# Substitution by substitution: a minibinder against toxin RelG

Our target is the bacterial toxin RelG.

Target sequence: MAWKIELTKEVAKKIRKLDKPVAKRLIQFLHERVSTLNNPRDIGEALTGSKLGEFWKYRVGDYRIICKIEDKEITILVVQIGHRKSIYNND

Starting binder sequence: LRALLRRLSPEIQERVAERLSRRSGRTIAPFIVRDNGRPVGIMFPVVDDGDGVDVALIDEDEEDESEGFSREDLRDAIREVLAELQ

Every complex we look at is a computed model, and every binding outcome is a prediction drawn from such models, not a measurement.

## 1. L57→F

We begin on the binder's third strand with L57→F, at a leucine that rests against the target's A12 and R16. Predicted binding is essentially unchanged. The phenylalanine meets the same residues, so its larger ring apparently finds nothing more to hold. The starting binder remains the best design so far.

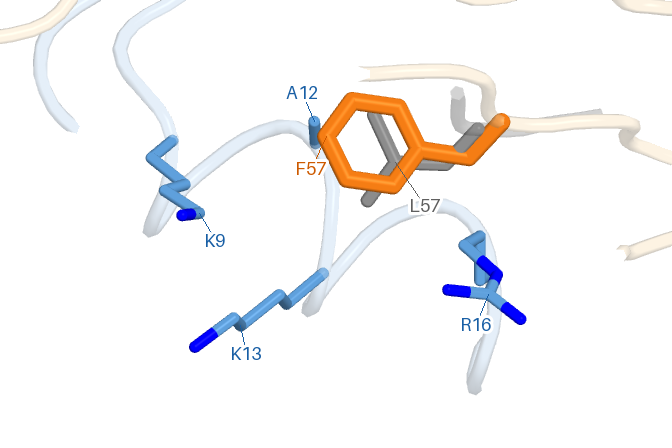
Binder substitution L57→F, with the old side chain in gray, the new one in orange, and target residues K9, A12, K13 and R16 in blue. Dashes in these pictures mark polar contacts in a single prediction; a bond that most other predictions lack is treated as absent in the text.

## 2. D51→Q and V55→D

Next we pair D51→Q, at a loop residue that grazes the target's K20, with V55→D, at a third-strand valine lying against the target's R16. The modelled interaction gets weaker, and we keep neither substitution. The variant has no reliable placement on the target. An aspartate near an arginine sounds attractive, but position 55 may need a surface that can cover the arginine's hydrocarbon stem.

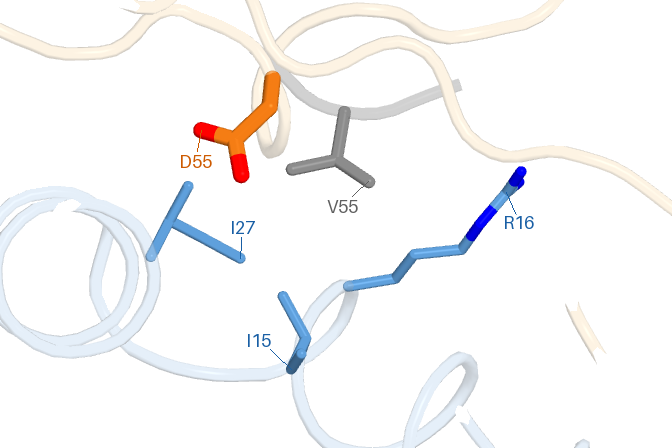
Binder substitution V55→D, beside target residues I15, R16 and I27.

## 3. M43→F and P45→F

On the second strand we try M43→F and P45→F. The methionine touches the target's L7, A12 and I15, and the proline its I27. This variant scores about level with the best design so far, which stays in place. F43 adds target R16, and F45 adds target A23 and K24, but binder A29 loses its backbone hydrogen bond to target H31, and binder V53 leaves target K24. The gains and losses may simply cancel.

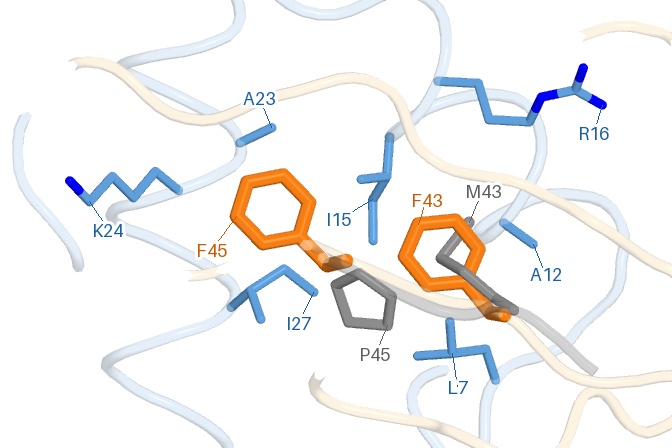
Binder substitutions M43→F and P45→F, with target residues L7, A12, I15, R16, A23, K24 and I27.

## 4. F31→P and E62→F

Now consider F31→P and E62→F. On the binder's first strand, F31 nestles among the target's I5, L7, I27 and H31, while loop residue E62 only brushes target K13. The result is a large predicted loss, with no trustworthy bound arrangement, and we drop the pair. Proline is the likelier cause, since it removes a ring from a hydrophobic patch and fits poorly in a strand, though this step does not test it alone.

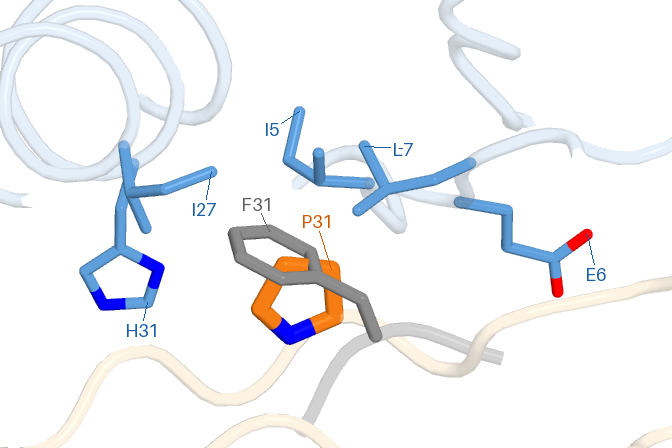
Binder substitution F31→P, among target residues I5, E6, L7, I27 and H31.

## 5. P45→A and V47→Y

Back on the second strand, we combine P45→A with V47→Y. The proline touches the target's I27, and the valine has no lasting target contact. The pair is predicted to strengthen binding and gives us a new best design so far.

A45 still touches I27, while Y47 lies across the target's K24, I27, Q28 and E32 and hydrogen-bonds to E32. The backbones of binder D48 and G50 also bond to target K24, although some contact with target H31 is lost. Tyrosine plausibly suits this helical surface, with a ring for its nonpolar parts and a hydroxyl for the acid. Removing the proline may help the strand too, so we cannot divide the credit.

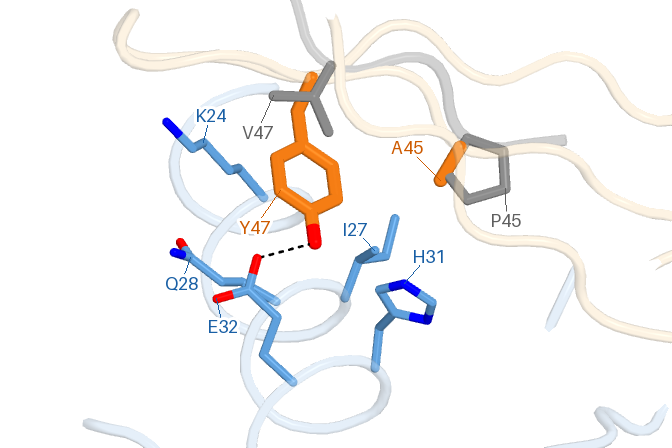
Binder substitutions V47→Y and P45→A, with target residues K24, I27, Q28, H31 and E32.

## 6. V33→W and D48→Q

From that design we try V33→W and D48→Q. The first-strand valine sits against the target's K9 and A12, and the loop aspartate bonds through its backbone to target K24. Predicted binding is sharply reduced, so both are left behind. The model offers no dependable complex to inspect. Glutamine could in principle make the same backbone bond, which leads us to suspect that tryptophan is too bulky for the valine's place.

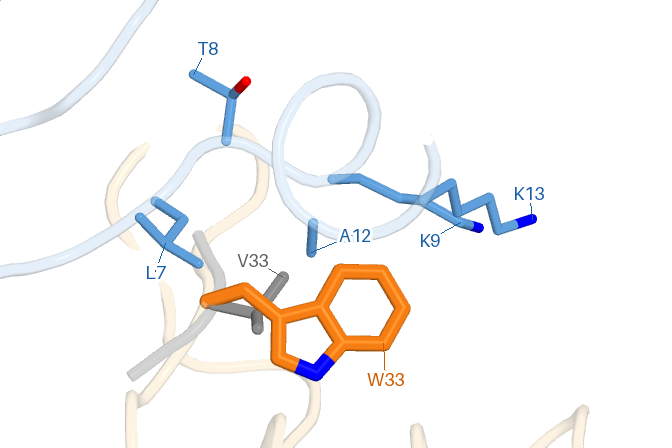
Binder substitution V33→W, near target residues L7, T8, K9, A12 and K13.

## 7. F31→G and Y47→F

What about F31→G with Y47→F? Binder F31 now touches the target's I5, L7 and I27, and binder Y47 spans the target helix from K24 to E32. The variant scores far below the best design so far and is set aside, its position on the target uncertain. Glycine removes a whole hydrophobic side chain, and phenylalanine removes the hydroxyl that bonds to E32. Either could matter, but the echo of step 4 points toward F31.

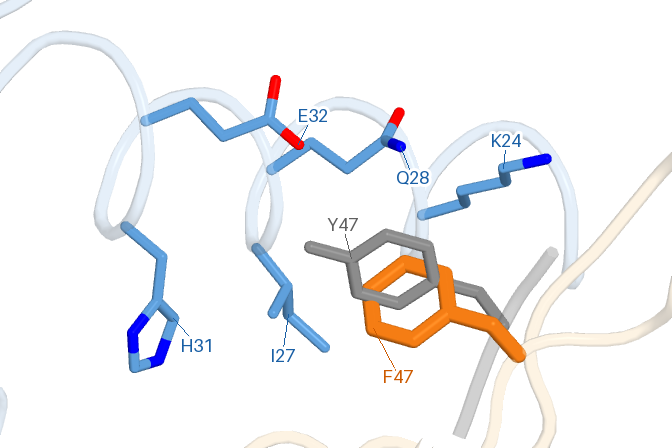
Binder substitution Y47→F, alongside target residues K24, I27, Q28, H31 and E32.

## 8. I32→T

Here we have a single substitution, I32→T. This first-strand isoleucine leans on the target's E6, and its backbone pairs with that of target L7. We get a predicted gain, and T32 is carried forward. Threonine makes the same contacts, so they do not explain the result. Perhaps it keeps the branched shape that favors a strand while giving the charged E6 a more polar neighbor.

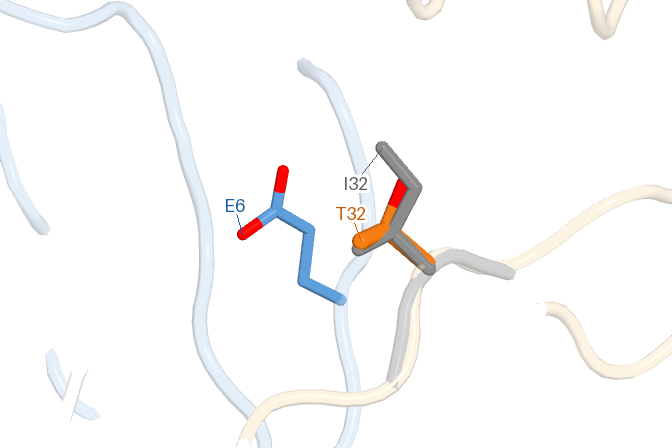
Binder substitution I32→T, next to target residue E6.

## 9. V53→D and V55→F

This step combines V53→D and V55→F. Loop residue V53 touches the target's A23, K24 and I27 and makes a backbone hydrogen bond to its K20, while V55 meets target R16. The modelled interaction holds about steady, and neither is adopted. D53 merely skims target P21, but F55 reaches target K20, A23, K24 and I27. The ring seems to take over the patch that V53 vacates, possibly masking a cost.

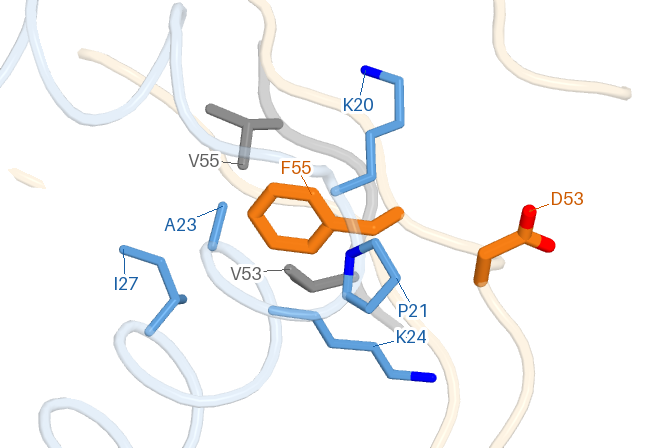
Binder substitutions V55→F and V53→D, with the old binder laid onto the new pose, beside target K20, P21, A23, K24 and I27.

## 10. M43→W and Y47→S

We turn to M43→W and Y47→S. The methionine contacts the target's L7, A12 and I15; the tyrosine covers its K24, I27 and Q28 and bonds to its E32. Together they are predicted to weaken binding greatly, and we discard them. W43 keeps the methionine's partners, whereas S47 has no consistent hold on the target. Losing the tyrosine is the natural explanation, although the bulky tryptophan may contribute, since first-strand contacts also shift.

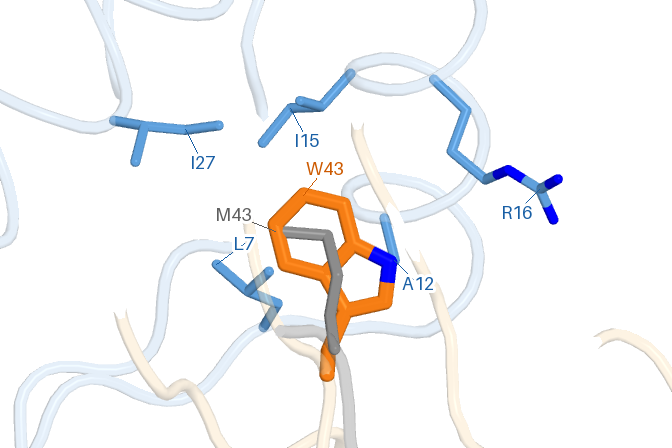
Binder substitution M43→W, among target residues L7, A12, I15, R16 and I27.

## 11. A29→G and D49→P

Next come A29→G, at a first-strand alanine resting on the target's H31, and D49→P, at a loop residue just within reach of target K24. Predicted binding is reduced, so the best design so far stands. G29 hardly meets H31, P49 makes no stable contact, and the bonds from binder G50 and E67 to target K24 and K20 disappear. Glycine may loosen the strand, or proline may distort the loop.

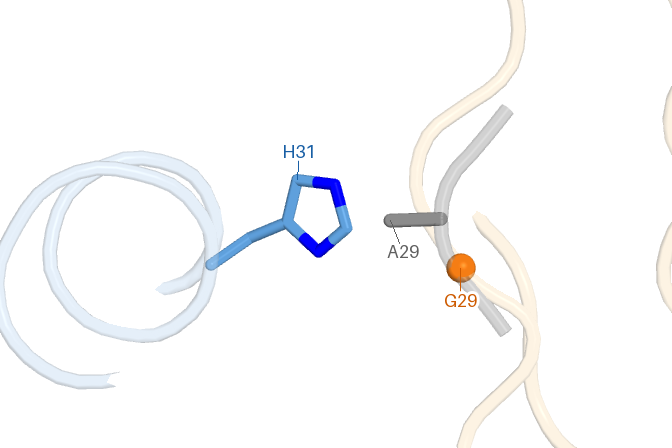
Binder substitution A29→G, beside target residue H31.

## 12. R34→Y and V53→M

Now take R34→Y with V53→M. Binder R34 forms salt bridges with the target's E6 and E70, touches its L77, and pairs with its backbone at L7 and K9. Binder V53 lies against target A23, K24 and I27. This variant scores below the best design so far and is not kept. Y34 preserves the backbone pairing but loses the salt bridges and L77, while M53 loses A23 and the bond to target K20. The missing positive charge probably accounts for part of the decline.

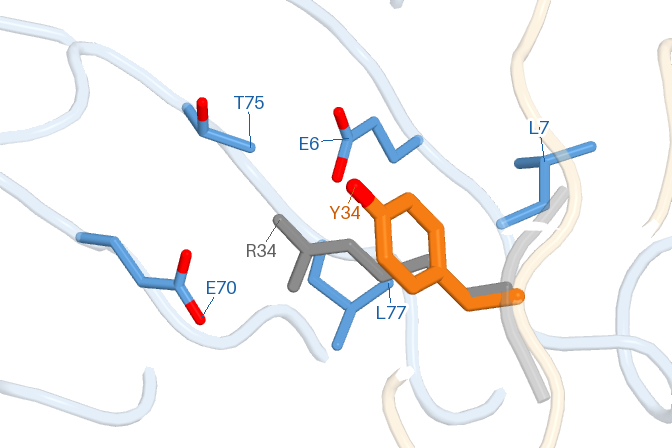
Binder substitution R34→Y, with target residues E6, L7, E70, T75 and L77.

## 13. A29→F and E65→K

With A29→F and E65→K, we enlarge the alanine on the target's H31 and reverse the charge of a loop glutamate paired with target R16. There is no clear predicted gain or loss, and we retain the earlier residues. F29 still touches H31, and K65 has no settled partner. That salt bridge may be worth little, as is common for exposed ones, unless the new ring offsets its removal.

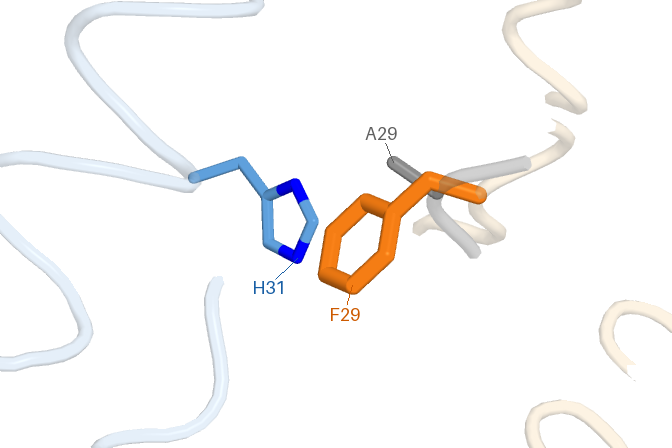
Binder substitution A29→F, next to target residue H31.

## 14. V33→A and V53→D

Let us pair V33→A with V53→D. Binder V33 contacts the target's K9 and A12, and binder V53 its K20, A23, K24 and I27. The modelled interaction gets much weaker, no convincing complex emerges, and both valines stay. Recall that D53 is tolerated in step 9, with F55 covering the vacated patch. Here that ring is absent, and alanine may also leave a gap at position 33.

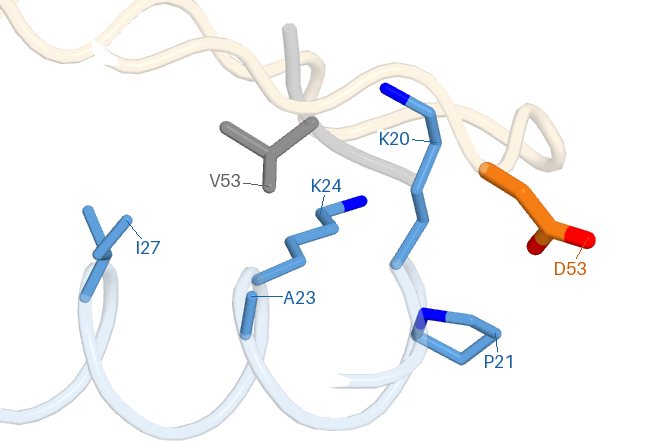
Binder substitution V53→D, with the variant laid onto the earlier design's pose, near target K20, P21, A23, K24 and I27.

## 15. A29→S and G52→F

We move on to A29→S and G52→F. The alanine touches the target's H31, and the loop glycine lightly brushes its K20, P21 and K24. Predicted binding is about the same, so nothing is carried forward. S29 keeps only a glancing contact with H31. F52 settles onto target K24 and I27, but binder Y47 comes off target K24 and Q28, suggesting that the rings compete for neighboring surface.

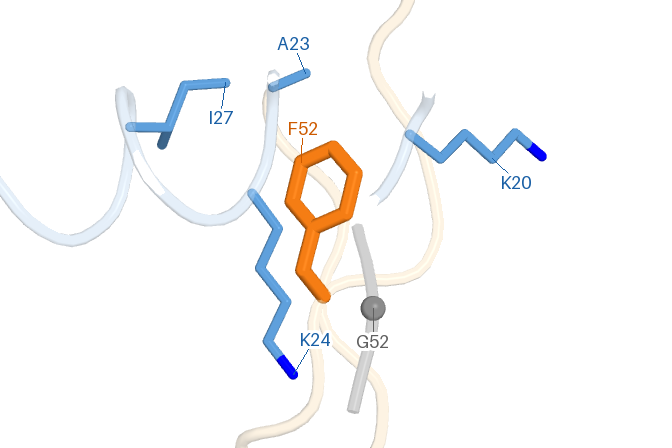
Binder substitution G52→F, with the old binder laid onto the new pose, beside target K20, A23, K24 and I27.

## 16. V33→E and R34→G

Here we alter first-strand neighbors with V33→E and R34→G. The valine touches the target's K9 and A12, and the arginine bridges to its E6 and E70 while pairing with its backbone. We see a large predicted loss and reject the pair. The binder cannot be placed with confidence. A charge in the valine's spot, missing salt bridges and a flexible glycine in the pairing strand could all play a part.

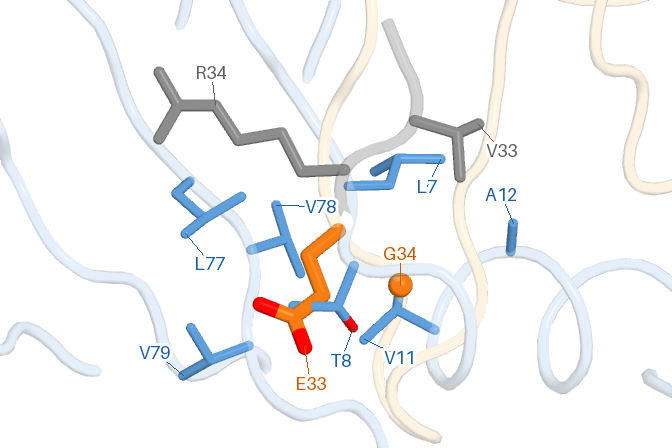
Binder substitutions R34→G and V33→E, with the variant laid onto the earlier design's pose, near target residues including L7, T8, A12 and L77.

## 17. A45→V

On the second strand, A45→V replaces an alanine that touches the target's I27. The variant scores roughly even with the best design so far, and we stay with alanine. Valine also touches only I27, so the extra bulk appears to buy little. The bond from binder G50 to target K24 disappears, which suggests that it is dispensable.

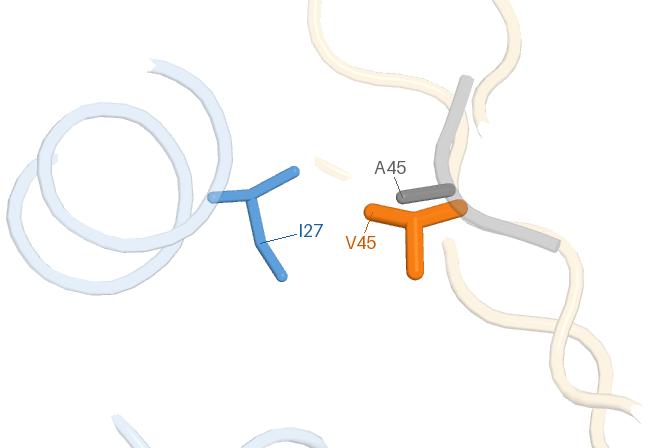
Binder substitution A45→V, beside target residue I27.

## 18. I28→V and V55→Y

Now we combine I28→V and V55→Y. The first-strand isoleucine has no persistent target contact, and the third-strand valine rests on the target's R16. Predicted binding is improved, and we keep both.

V28 only grazes target H31. Y55 lies against the target's I15, R16 and I27 and hydrogen-bonds to the backbone of I15, while binder M43 shifts from target A12 and I15 to R16. Tyrosine looks like the main contributor, offering a hydroxyl that the phenylalanine of step 9 lacks, but it is never tested alone.

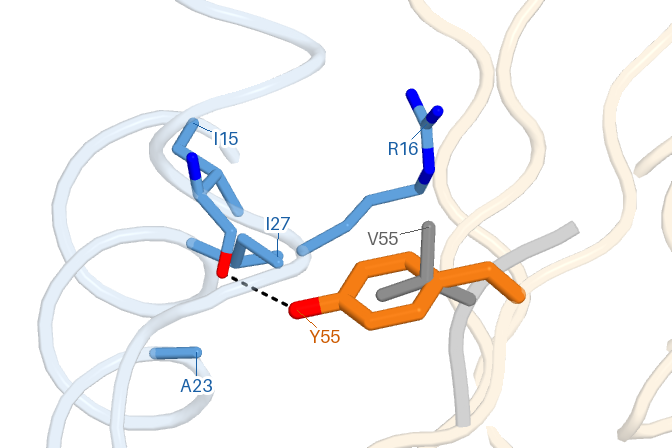
Binder substitution V55→Y, among target residues I15, R16, A23 and I27.

## What RelG wants from a binder

The best design overall comes from step 18. It carries I28→V, I32→T, P45→A, V47→Y and V55→Y, scores far above the starting binder, and has a confidently predicted interface.

Its sequence is: LRALLRRLSPEIQERVAERLSRRSGRTVAPFTVRDNGRPVGIMFAVYDDGDGVDYALIDEDEEDESEGFSREDLRDAIREVLAELQ

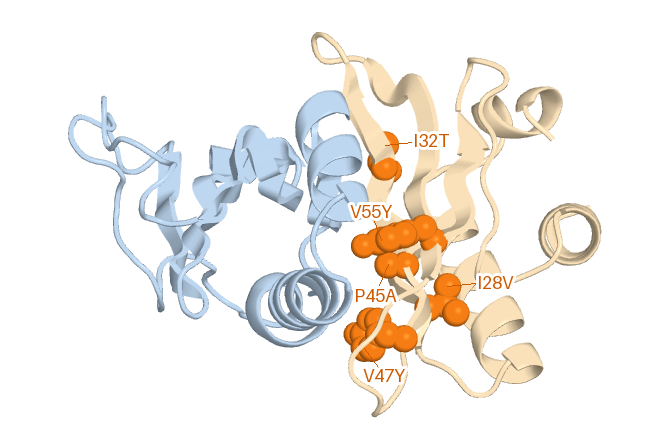
The whole final complex, with the target in pale blue, the binder in pale orange, and side chains that differ from the start as orange spheres.

The predictions favor a binder whose first strand pairs with the target's backbone at L7 and K9. Along that strand they favor a hydrophobic ring at 31 for target I5, L7 and I27, threonine over isoleucine at 32, a compact valine at 33, and arginine at 34 for target E6 and E70.

Against the target's helices, they favor tyrosines at binder positions 47 and 55, each combining broad contact with a hydrogen bond. A small residue suffices at 45, and the patch around target A23, K24 and I27 seems to need nonpolar cover, here supplied in part by binder V53. Acidic binder residues meet the target's K9, R16 and K20, though at least the pairing with R16 looks expendable.

The predictions argue against proline or glycine in the first strand, against a bulky, tiny or charged residue at 33, and against giving up R34 or Y47. They also disfavor aspartate at 55, or at 53 without a neighbor to cover for it. Most of these lessons come from paired substitutions, so they remain inferences. Variants with phenylalanine at 29, 43, 45, 52 or 57 bring no clear predicted gain, which suggests that a larger side chain helps only when it adds to the interface more than it displaces.